Student: What is the starting design, and how does it sit on its target?

The target is the transcriptional regulatory protein SrrA from Nocardioides, possibly just one domain of it: MPTVLIVDDDDDVRMVTSLSLSRVGGWDVLEASRGREAIDLARAAQPDAILLDLMMPEMDGITAFGLLQEDAATRHIPVILLTAKSRVGATQPWDGLAVAGVLAKPFSPMQLPGDVAALLGWETT

The starting binder is a nanobody: QVQLQESGGGLVQAGGSLRLSCAASGNISDFLAVGWYRQAPGKEREFVAAIFFDGGTEYADSVKGRFTISRDNAKNTVYLQMNSLKPEDTAVYYCASNFGQYWGQGTQVTVSS

In silico complex, binder last:
Amino acid sequence: MPTVLIVDDDDDVRMVTSLSLSRVGGWDVLEASRGREAIDLARAAQPDAILLDLMMPEMDGITAFGLLQEDAATRHIPVILLTAKSRVGATQPWDGLAVAGVLAKPFSPMQLPGDVAALLGWETT
Amino acid sequence: QVQLQESGGGLVQAGGSLRLSCAASGNISDFLAVGWYRQAPGKEREFVAAIFFDGGTEYADSVKGRFTISRDNAKNTVYLQMNSLKPEDTAVYYCASNFGQYWGQGTQVTVSS
Repeated sequence: MPTVLIVDDDDDVRMVTSLSLSRVGGWDVLEASRGREAIDLARAAQPDAILLDLMMPEMDGITAFGLLQEDAATRHIPVILLTAKSRVGATQPWDGLAVAGVLAKPFSPMQLPGDVAALLGWETT
Repeated sequence: QVQLQESGGGLVQAGGSLRLSCAASGNISDFLAVGWYRQAPGKEREFVAAIFFDGGTEYADSVKGRFTISRDNAKNTVYLQMNSLKPEDTAVYYCASNFGQYWGQGTQVTVSS
């Protein structure tokens, strides 16, 4: 059973995401509200994946991803960015980064585990 | 767009009961949860109760044992049975999907002493 770390500074979004992955997906979920907390938890708990919000105070998701990739203890953990709807045709801040995928907010809580599993190549049955 | 419509509010004496209804335009079993929040004048909106897609329920401590949330999938409706009402339960009650992704317009509940 996978463990997923969810990183989002918005309490409501973080709660809904957690409930989606745990109750709909049946996965174990860890939570962080800040990038530094997320990095510490990723090292300590070794989650199977990280869902990482792009826009956070103090340390944004691009910076947090970079630090996770620099660290030999965490660079193997796939990271999916969860971010506000992007505009078609615009250069995105994650262009060229080795993220496992990008998912838009708002999302369907009933569909989110399937979307995450598809990006990571996990079987959902 | 999801539409939520509350009904069943009104004036009731302390110790009385009311049943609120929330009818949804979409299939309620497609939501993670449907629930109720309330807002009294001058206060922040607060969580009251929720029922999840799998039938699980959650309640605020202030209403446990007095309020019961339920759903009827055939009528696409969620109910809040409110018993042993107190004046402090006076508020506008809002139906919400997925802990606030969509909101109804609210129904007034007034409990007189």

Tutor: The structures and binding effects here all come from computation, not experiment. Numbering runs sequentially along each chain, without an antibody scheme. The binder's Leu32, in CDR1, rests against target Leu19 and Pro109. In CDR2, Phe52 lies on target Leu19 and Arg23, Phe53 covers Arg23, Val24 and Met110, and Asp54 forms a salt bridge with Arg23. In CDR3, Phe99 meets target Met15 and Leu19. The site is largely hydrophobic, with target residues 15 to 24 on a helix and Pro109 and Met110 in a loop.

Student: Would p.Asp30Tyr, p.Phe31Tyr and p.Leu32Phe together hurt binding?

Tutor: Yes, they are predicted to hurt badly. In CDR1, Asp30 and Phe31 only graze target Met110, while Leu32 sits against Leu19 and Pro109. With all three enlarged, no reliable binding pose emerges. Crowding is possible, but no single mutation can be blamed.

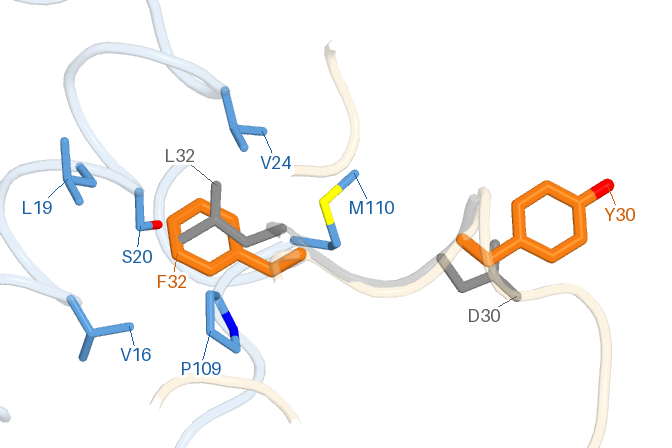
p.Leu32Phe and p.Asp30Tyr near target Leu19, Pro109 and Met110, with old side chains gray, new ones orange and target residues blue. Dashes in these pictures mark polar contacts in a single prediction; the text follows the consensus of the predictions, so the two can differ.

Student: How does the variant with p.Phe52Ile, p.Glu58Leu and p.Asn98Asp stack up against the starting design?

Tutor: Ahead of it in predicted binding, so all three carry forward. Ile52 touches target Leu19 and Arg23 more lightly than phenylalanine does. Leu58, also in CDR2, brushes Met15 and Leu19, where glutamate has no steady contact. In CDR3, Asp98 settles onto Pro109, which asparagine only skims. Elsewhere, binder Leu32 gains target Ser20, and framework Tyr37 packs against and hydrogen-bonds to target Asp12. The binder may seat better overall, though the credit can't be divided.

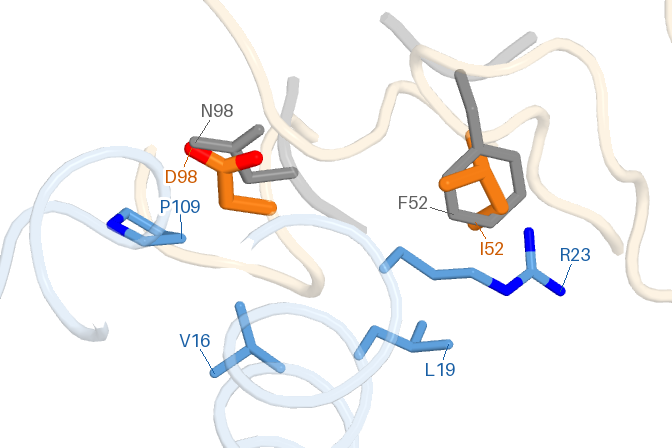
p.Phe52Ile and p.Asn98Asp with target Val16, Leu19, Arg23 and Pro109.

Student: Tighter or looser binding after p.Asp54Glu, p.Asp98Ile and p.Gln101Glu?

Tutor: Far looser, by prediction, with no dependable pose. In the best design so far, Asp54 pairs with target Arg23 and Asp98 lies on Pro109. Gln101, in CDR3, rests on target Pro106 and Pro109 and hydrogen-bonds to the Phe107 backbone. Glutamate lacks glutamine's hydrogen-bond donor, which may matter, but the other mutations could contribute too.

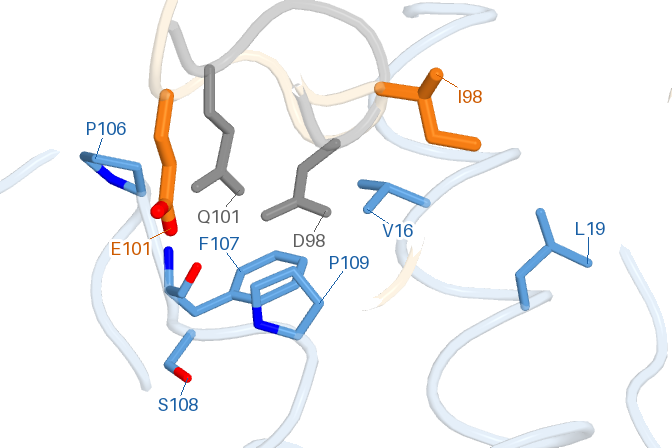
p.Asp98Ile and p.Gln101Glu laid onto the earlier design's pose, near target Pro106, Phe107 and Pro109.

Student: Would p.Phe53Tyr, p.Asp54Thr and p.Phe99Ile weaken binding?

Tutor: Yes, severely in the model, which finds no convincing pose. Phe53's ring gains a hydroxyl, and Thr54 has no charge to pair with target Arg23. Ile99 replaces a ring spanning target Asp12, Met15, Val16 and Leu19. Losing either the charge or that ring could plausibly be costly.

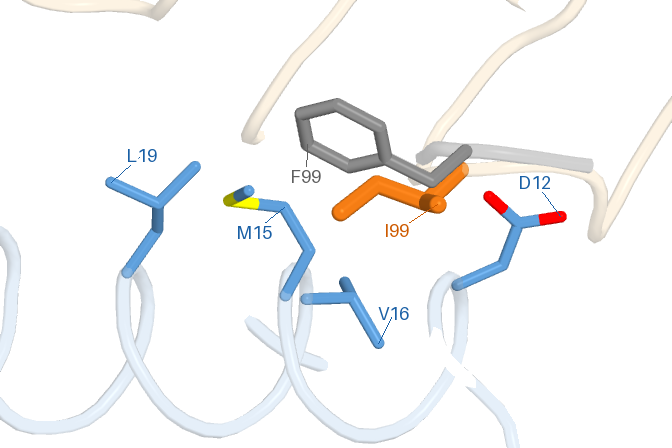
p.Phe99Ile laid onto the earlier design's pose, with target Asp12, Met15, Val16 and Leu19.

Student: Where do p.Phe53Gly, p.Leu58Asp and p.Gln101Thr leave us against the best design so far?

Tutor: Far behind in predicted binding, again without a trustworthy pose. Gly53 removes the ring covering target Arg23, Val24 and Met110. Asp58 puts a charge near greasy Met15 and Leu19, and Thr101 shortens the side chain that reaches the target's Phe107 backbone. Any of these might contribute.

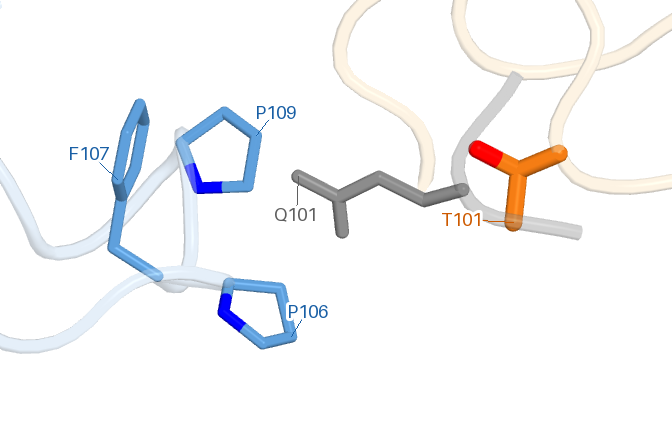
p.Gln101Thr with target Pro106, Phe107 and Pro109.

Student: Tighter or looser with p.Gln101Thr alone?

Tutor: Looser, the prediction says. The glutamine's hydrogen bond to target Phe107 and its packing on Pro106 and Pro109 give way to no steady contact at all. Threonine can also form hydrogen bonds, but it is probably too short to reach this loop.

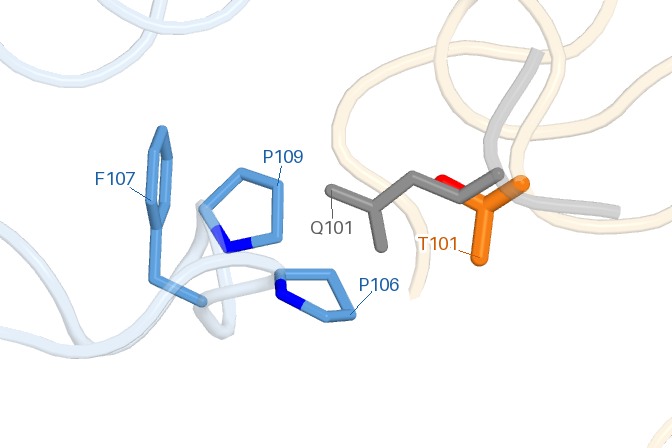
p.Gln101Thr beside the target loop residues Pro106, Phe107 and Pro109.

Student: Would p.Ile52Phe, p.Phe99Asp and p.Gln101Asn hurt?

Tutor: Yes, a large loss is predicted, and no pose is credible. Phe52 restores the starting residue near target Leu19 and Arg23, and Asn101 shortens the reach toward Phe107. Asp99 puts a negative charge where the ring meets a hydrophobic patch and the target's own Asp12. That looks unfavorable, though this variant doesn't isolate it.

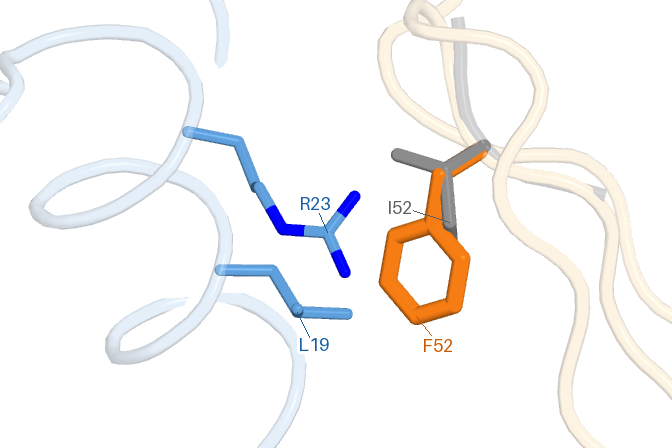
p.Ile52Phe laid onto the earlier design's pose, with target Leu19 and Arg23.

Student: How does the variant with p.Leu32Phe, p.Phe53Tyr and p.Gly56Phe compare?

Tutor: Roughly level in the model, so it isn't kept. Phe32 adds target Met110 to the leucine's contacts, and Tyr53 trades packing on Arg23 for a hydrogen bond to its backbone. In CDR2, Phe56 lies on Leu19 and Arg23, whereas glycine just grazes Arg23. Binder Phe47 and Leu58 also gain packing on target Met15 and Leu19, respectively. However, binder Asp54 and Asp98 lose packing, and Gln101 loses its hydrogen bond. The gains and losses seem to cancel.

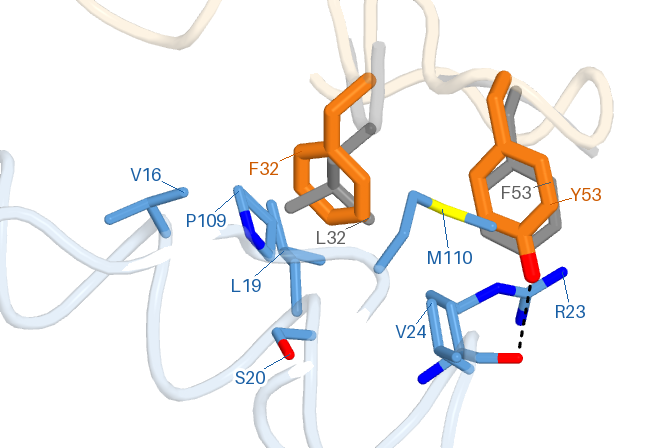
p.Leu32Phe and p.Phe53Tyr with target Leu19, Arg23, Val24, Pro109 and Met110.

Student: Is binding tighter or looser after p.Asp30Tyr, p.Leu32Tyr and p.Ile52Tyr?

Tutor: It is expected to be much looser, with no reliable pose. Asp30 and Ile52 touch the target only lightly, but Leu32 nestles among target Val16, Leu19, Ser20 and Pro109. A bulky ring with a polar tip may fit poorly there, although the other tyrosines could share the blame.

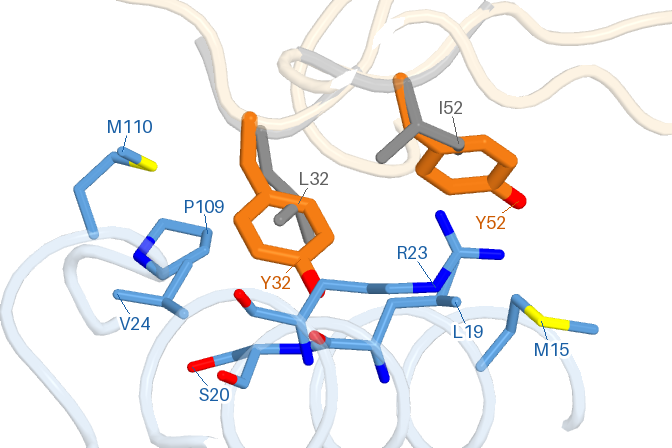
p.Leu32Tyr and p.Ile52Tyr laid onto the earlier design's pose, near target Leu19, Ser20, Arg23 and Pro109.

Student: Would p.Phe31Val hurt how this binder sticks?

Tutor: No, it is predicted to help, and this variant becomes the best design so far. Both phenylalanine and valine only skim target Met110, and binder Gln101 even loses its packing on Pro109. The contacts don't explain the gain. A smaller residue might let CDR1 settle better, but that is a guess.

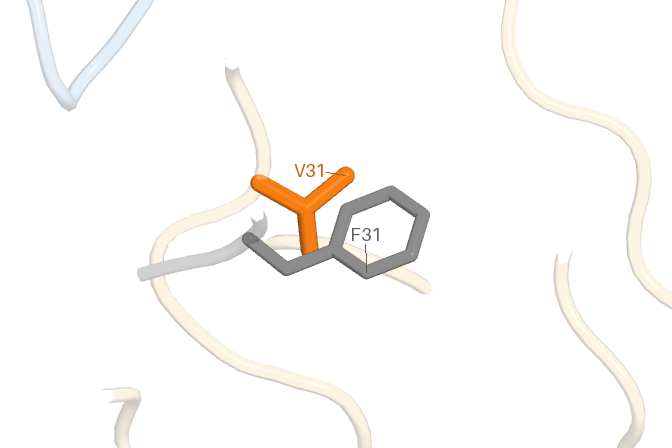
p.Phe31Val, with no target residue close enough to be drawn.

Student: How does p.Leu58Gln stack up against that design?

Tutor: Behind it, as modelled. Leucine brushes target Met15 and Leu19, while glutamine lies more fully on Met15 alone. A polar amide may suit this greasy edge less well, despite the firmer contact.

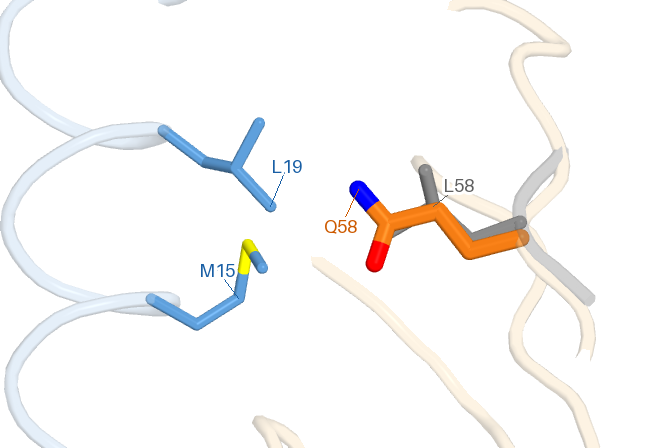
p.Leu58Gln with target Met15 and Leu19.

Student: Tighter or looser after p.Asp30Asn?

Tutor: Neither, really, by prediction, so Asp30 stays. Aspartate grazes the target from Ser108 to Gln111, and asparagine does the same except for Gln111. The charge seems to matter little at this peripheral position.

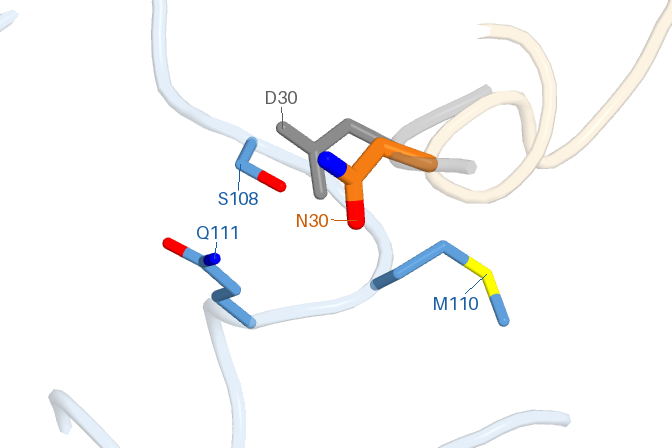
p.Asp30Asn with target Ser108, Met110 and Gln111.

Student: Would p.Leu32Phe on its own hurt?

Tutor: Yes, it's predicted to hurt. The ring keeps leucine's contacts with target Leu19, Ser20 and Pro109 and adds Val16, Val24 and Met110. But binder Asp54 stops packing on target Arg23, and binder Phe99 loses target Asp12. The extra bulk may nudge its neighbors out of place, so touching more of the target need not be an improvement.

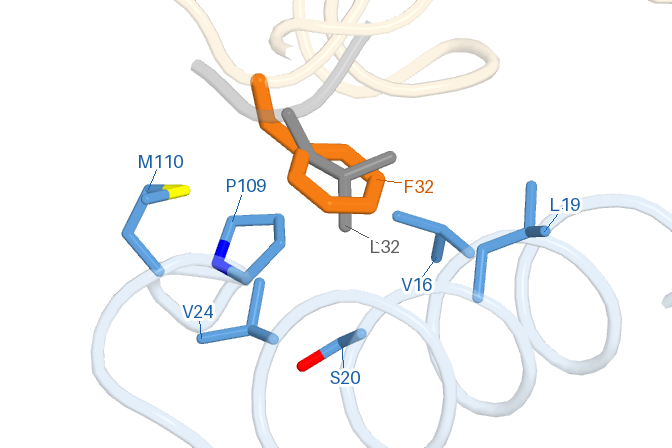
p.Leu32Phe among target Val16, Leu19, Ser20, Val24, Pro109 and Met110.

Student: Where does p.Phe99Tyr stand against the best design so far?

Tutor: Far behind in computed binding. Tyrosine meets the same target residues, Asp12, Met15, Val16 and Leu19, while binder Asp54 loses its packing on Arg23. That hardly explains so large a drop. One inference is that the added hydroxyl is costly to accommodate against a mostly nonpolar surface.

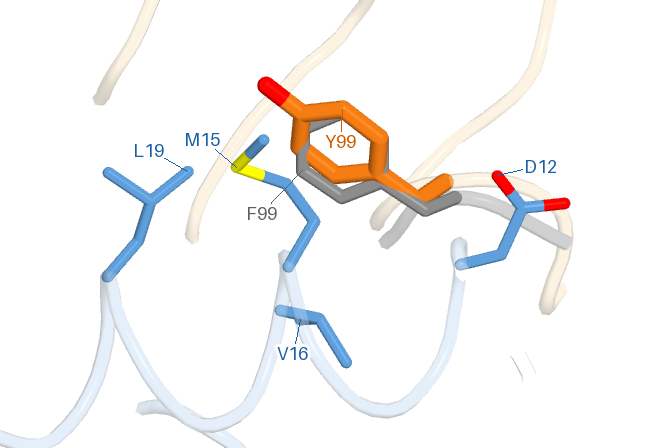
p.Phe99Tyr with target Asp12, Met15, Val16 and Leu19.

Student: Tighter or looser after p.Phe53Tyr alone?

Tutor: About the same in the model, so Phe53 remains. Tyrosine keeps the packing on target Arg23, Val24 and Met110 and adds a hydrogen bond to the Arg23 backbone. That bond may only repay the cost of taking the hydroxyl out of water. The same swap is thus tolerated at 53 and costly at 99.

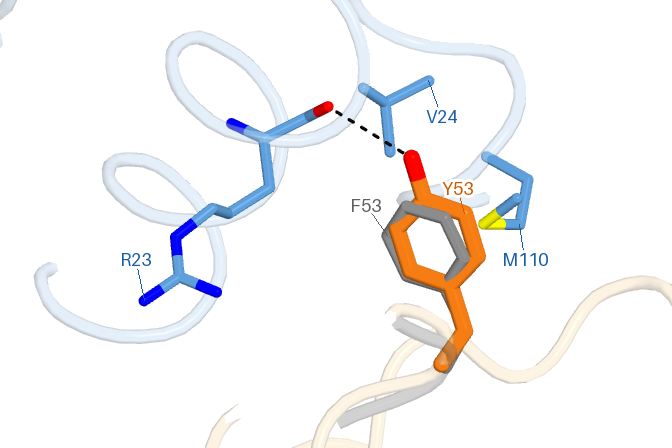
p.Phe53Tyr with target Arg23, Val24 and Met110.

Student: Would p.Asp30Ile, p.Asp98Glu and p.Phe99Val weaken binding?

Tutor: Yes, heavily, according to the prediction. Ile30 retains only a light touch on target Met110, and Glu98 keeps Pro109 but gives up Val16. Val99 holds Met15 and Val16 but no longer reaches Asp12 or Leu19. Binder Leu32 gains target Val16, while Asp54 loses packing on Arg23. The shrunken side chain at 99 is a likely contributor, though not a proven one.

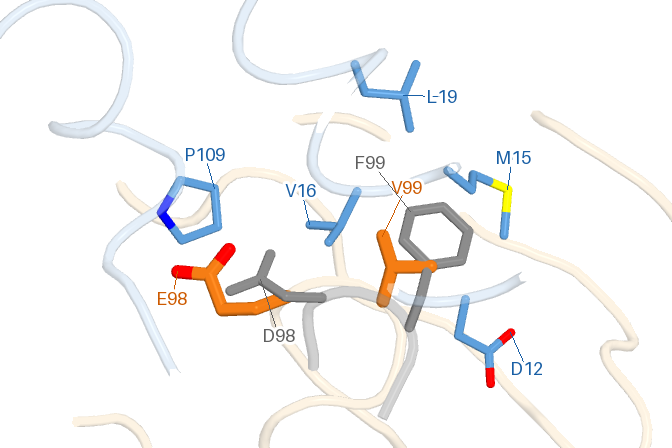
p.Phe99Val and p.Asp98Glu with target Asp12, Met15, Val16, Leu19 and Pro109.

Student: How does the variant with p.Leu32Arg, p.Ile52Pro and p.Phe99Tyr compare?

Tutor: It is predicted to fall far behind, with no dependable pose. Arg32 brings a charge to leucine's place by target Leu19 and Pro109. Pro52 replaces a side chain resting on Leu19 and may distort CDR2. Tyr99 is already costly alone, so the effect of the other two is unclear.

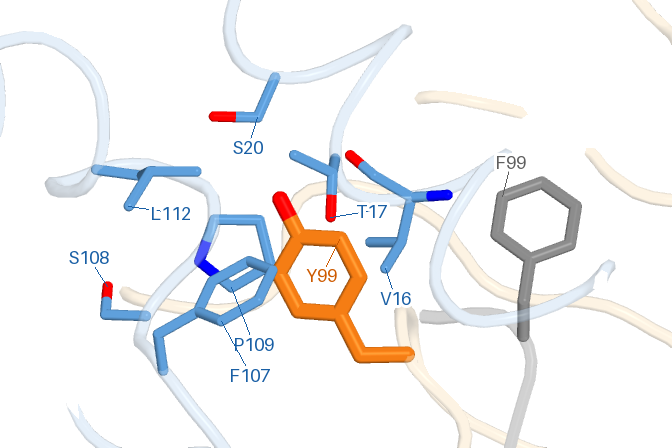
p.Phe99Tyr laid onto the earlier design's pose, near target Val16, Ser20, Phe107 and Pro109.

Student: Tighter or looser after p.Ser29Trp, p.Phe53Tyr and p.Gln101Val?

Tutor: Much looser, as computed. In CDR1, Trp29 only grazes target Met110, just as serine does. Tyr53 again exchanges packing on Arg23 for a backbone hydrogen bond, while Val101 loses the bond to Phe107 and has no steady contact. Binder Leu32 gains target Met110, but Tyr37 loses packing on Asp12. Since Tyr53 alone is neutral, suspicion falls on the other mutations, especially Val101.

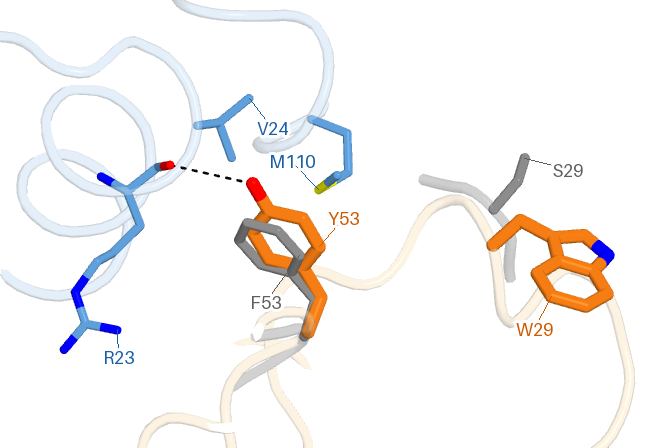
p.Phe53Tyr and p.Ser29Trp with target Arg23, Val24 and Met110.

Student: Which design is best overall?

Tutor: The one carrying p.Phe31Val, p.Phe52Ile, p.Glu58Leu and p.Asn98Asp. Its predicted binding is far better than the starting design's, with moderate confidence in the modelled interface.

Its sequence is: QVQLQESGGGLVQAGGSLRLSCAASGNISDVLAVGWYRQAPGKEREFVAAIIFDGGTLYADSVKGRFTISRDNAKNTVYLQMNSLKPEDTAVYYCASDFGQYWGQGTQVTVSS

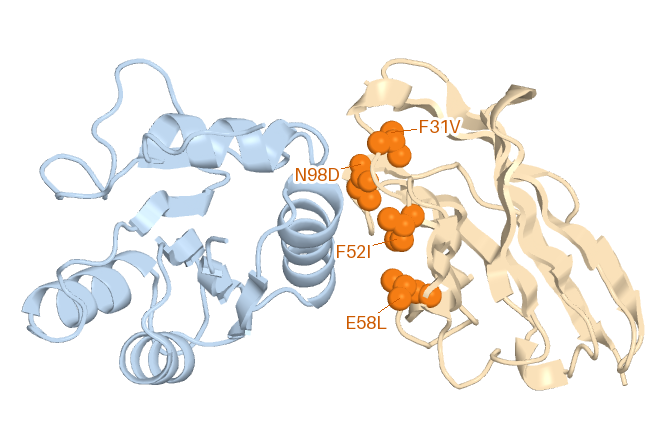
The whole final complex, with the target pale blue, the binder pale orange and side chains that differ from the start as orange spheres.

Student: What does this target want from a binder?

Tutor: The predictions favor a well-fitted hydrophobic center. That means phenylalanine at binder position 99, over target Met15, Val16 and Leu19, and leucine at 32, between Leu19 and Pro109. At 53, either phenylalanine or tyrosine covers Arg23, Val24 and Met110. Valine beats phenylalanine at 31 and leucine beats glutamine at 58, while position 30 accepts aspartate or asparagine.

Around that center, the predictions favor the long amide of binder Gln101, which reaches the target's Phe107 backbone. The best design also has Asp54 paired with target Arg23, Tyr37 bonded to Asp12, Ile52 on Leu19 and Asp98 on Val16 and Pro109, though no variant tests these individually.

The predictions argue against a hydroxyl on the ring at 99, extra bulk at 32 and a shorter side chain at 101. Every variant that replaces Phe99 falls far behind, and added contacts can be offset when they disturb the ones already there.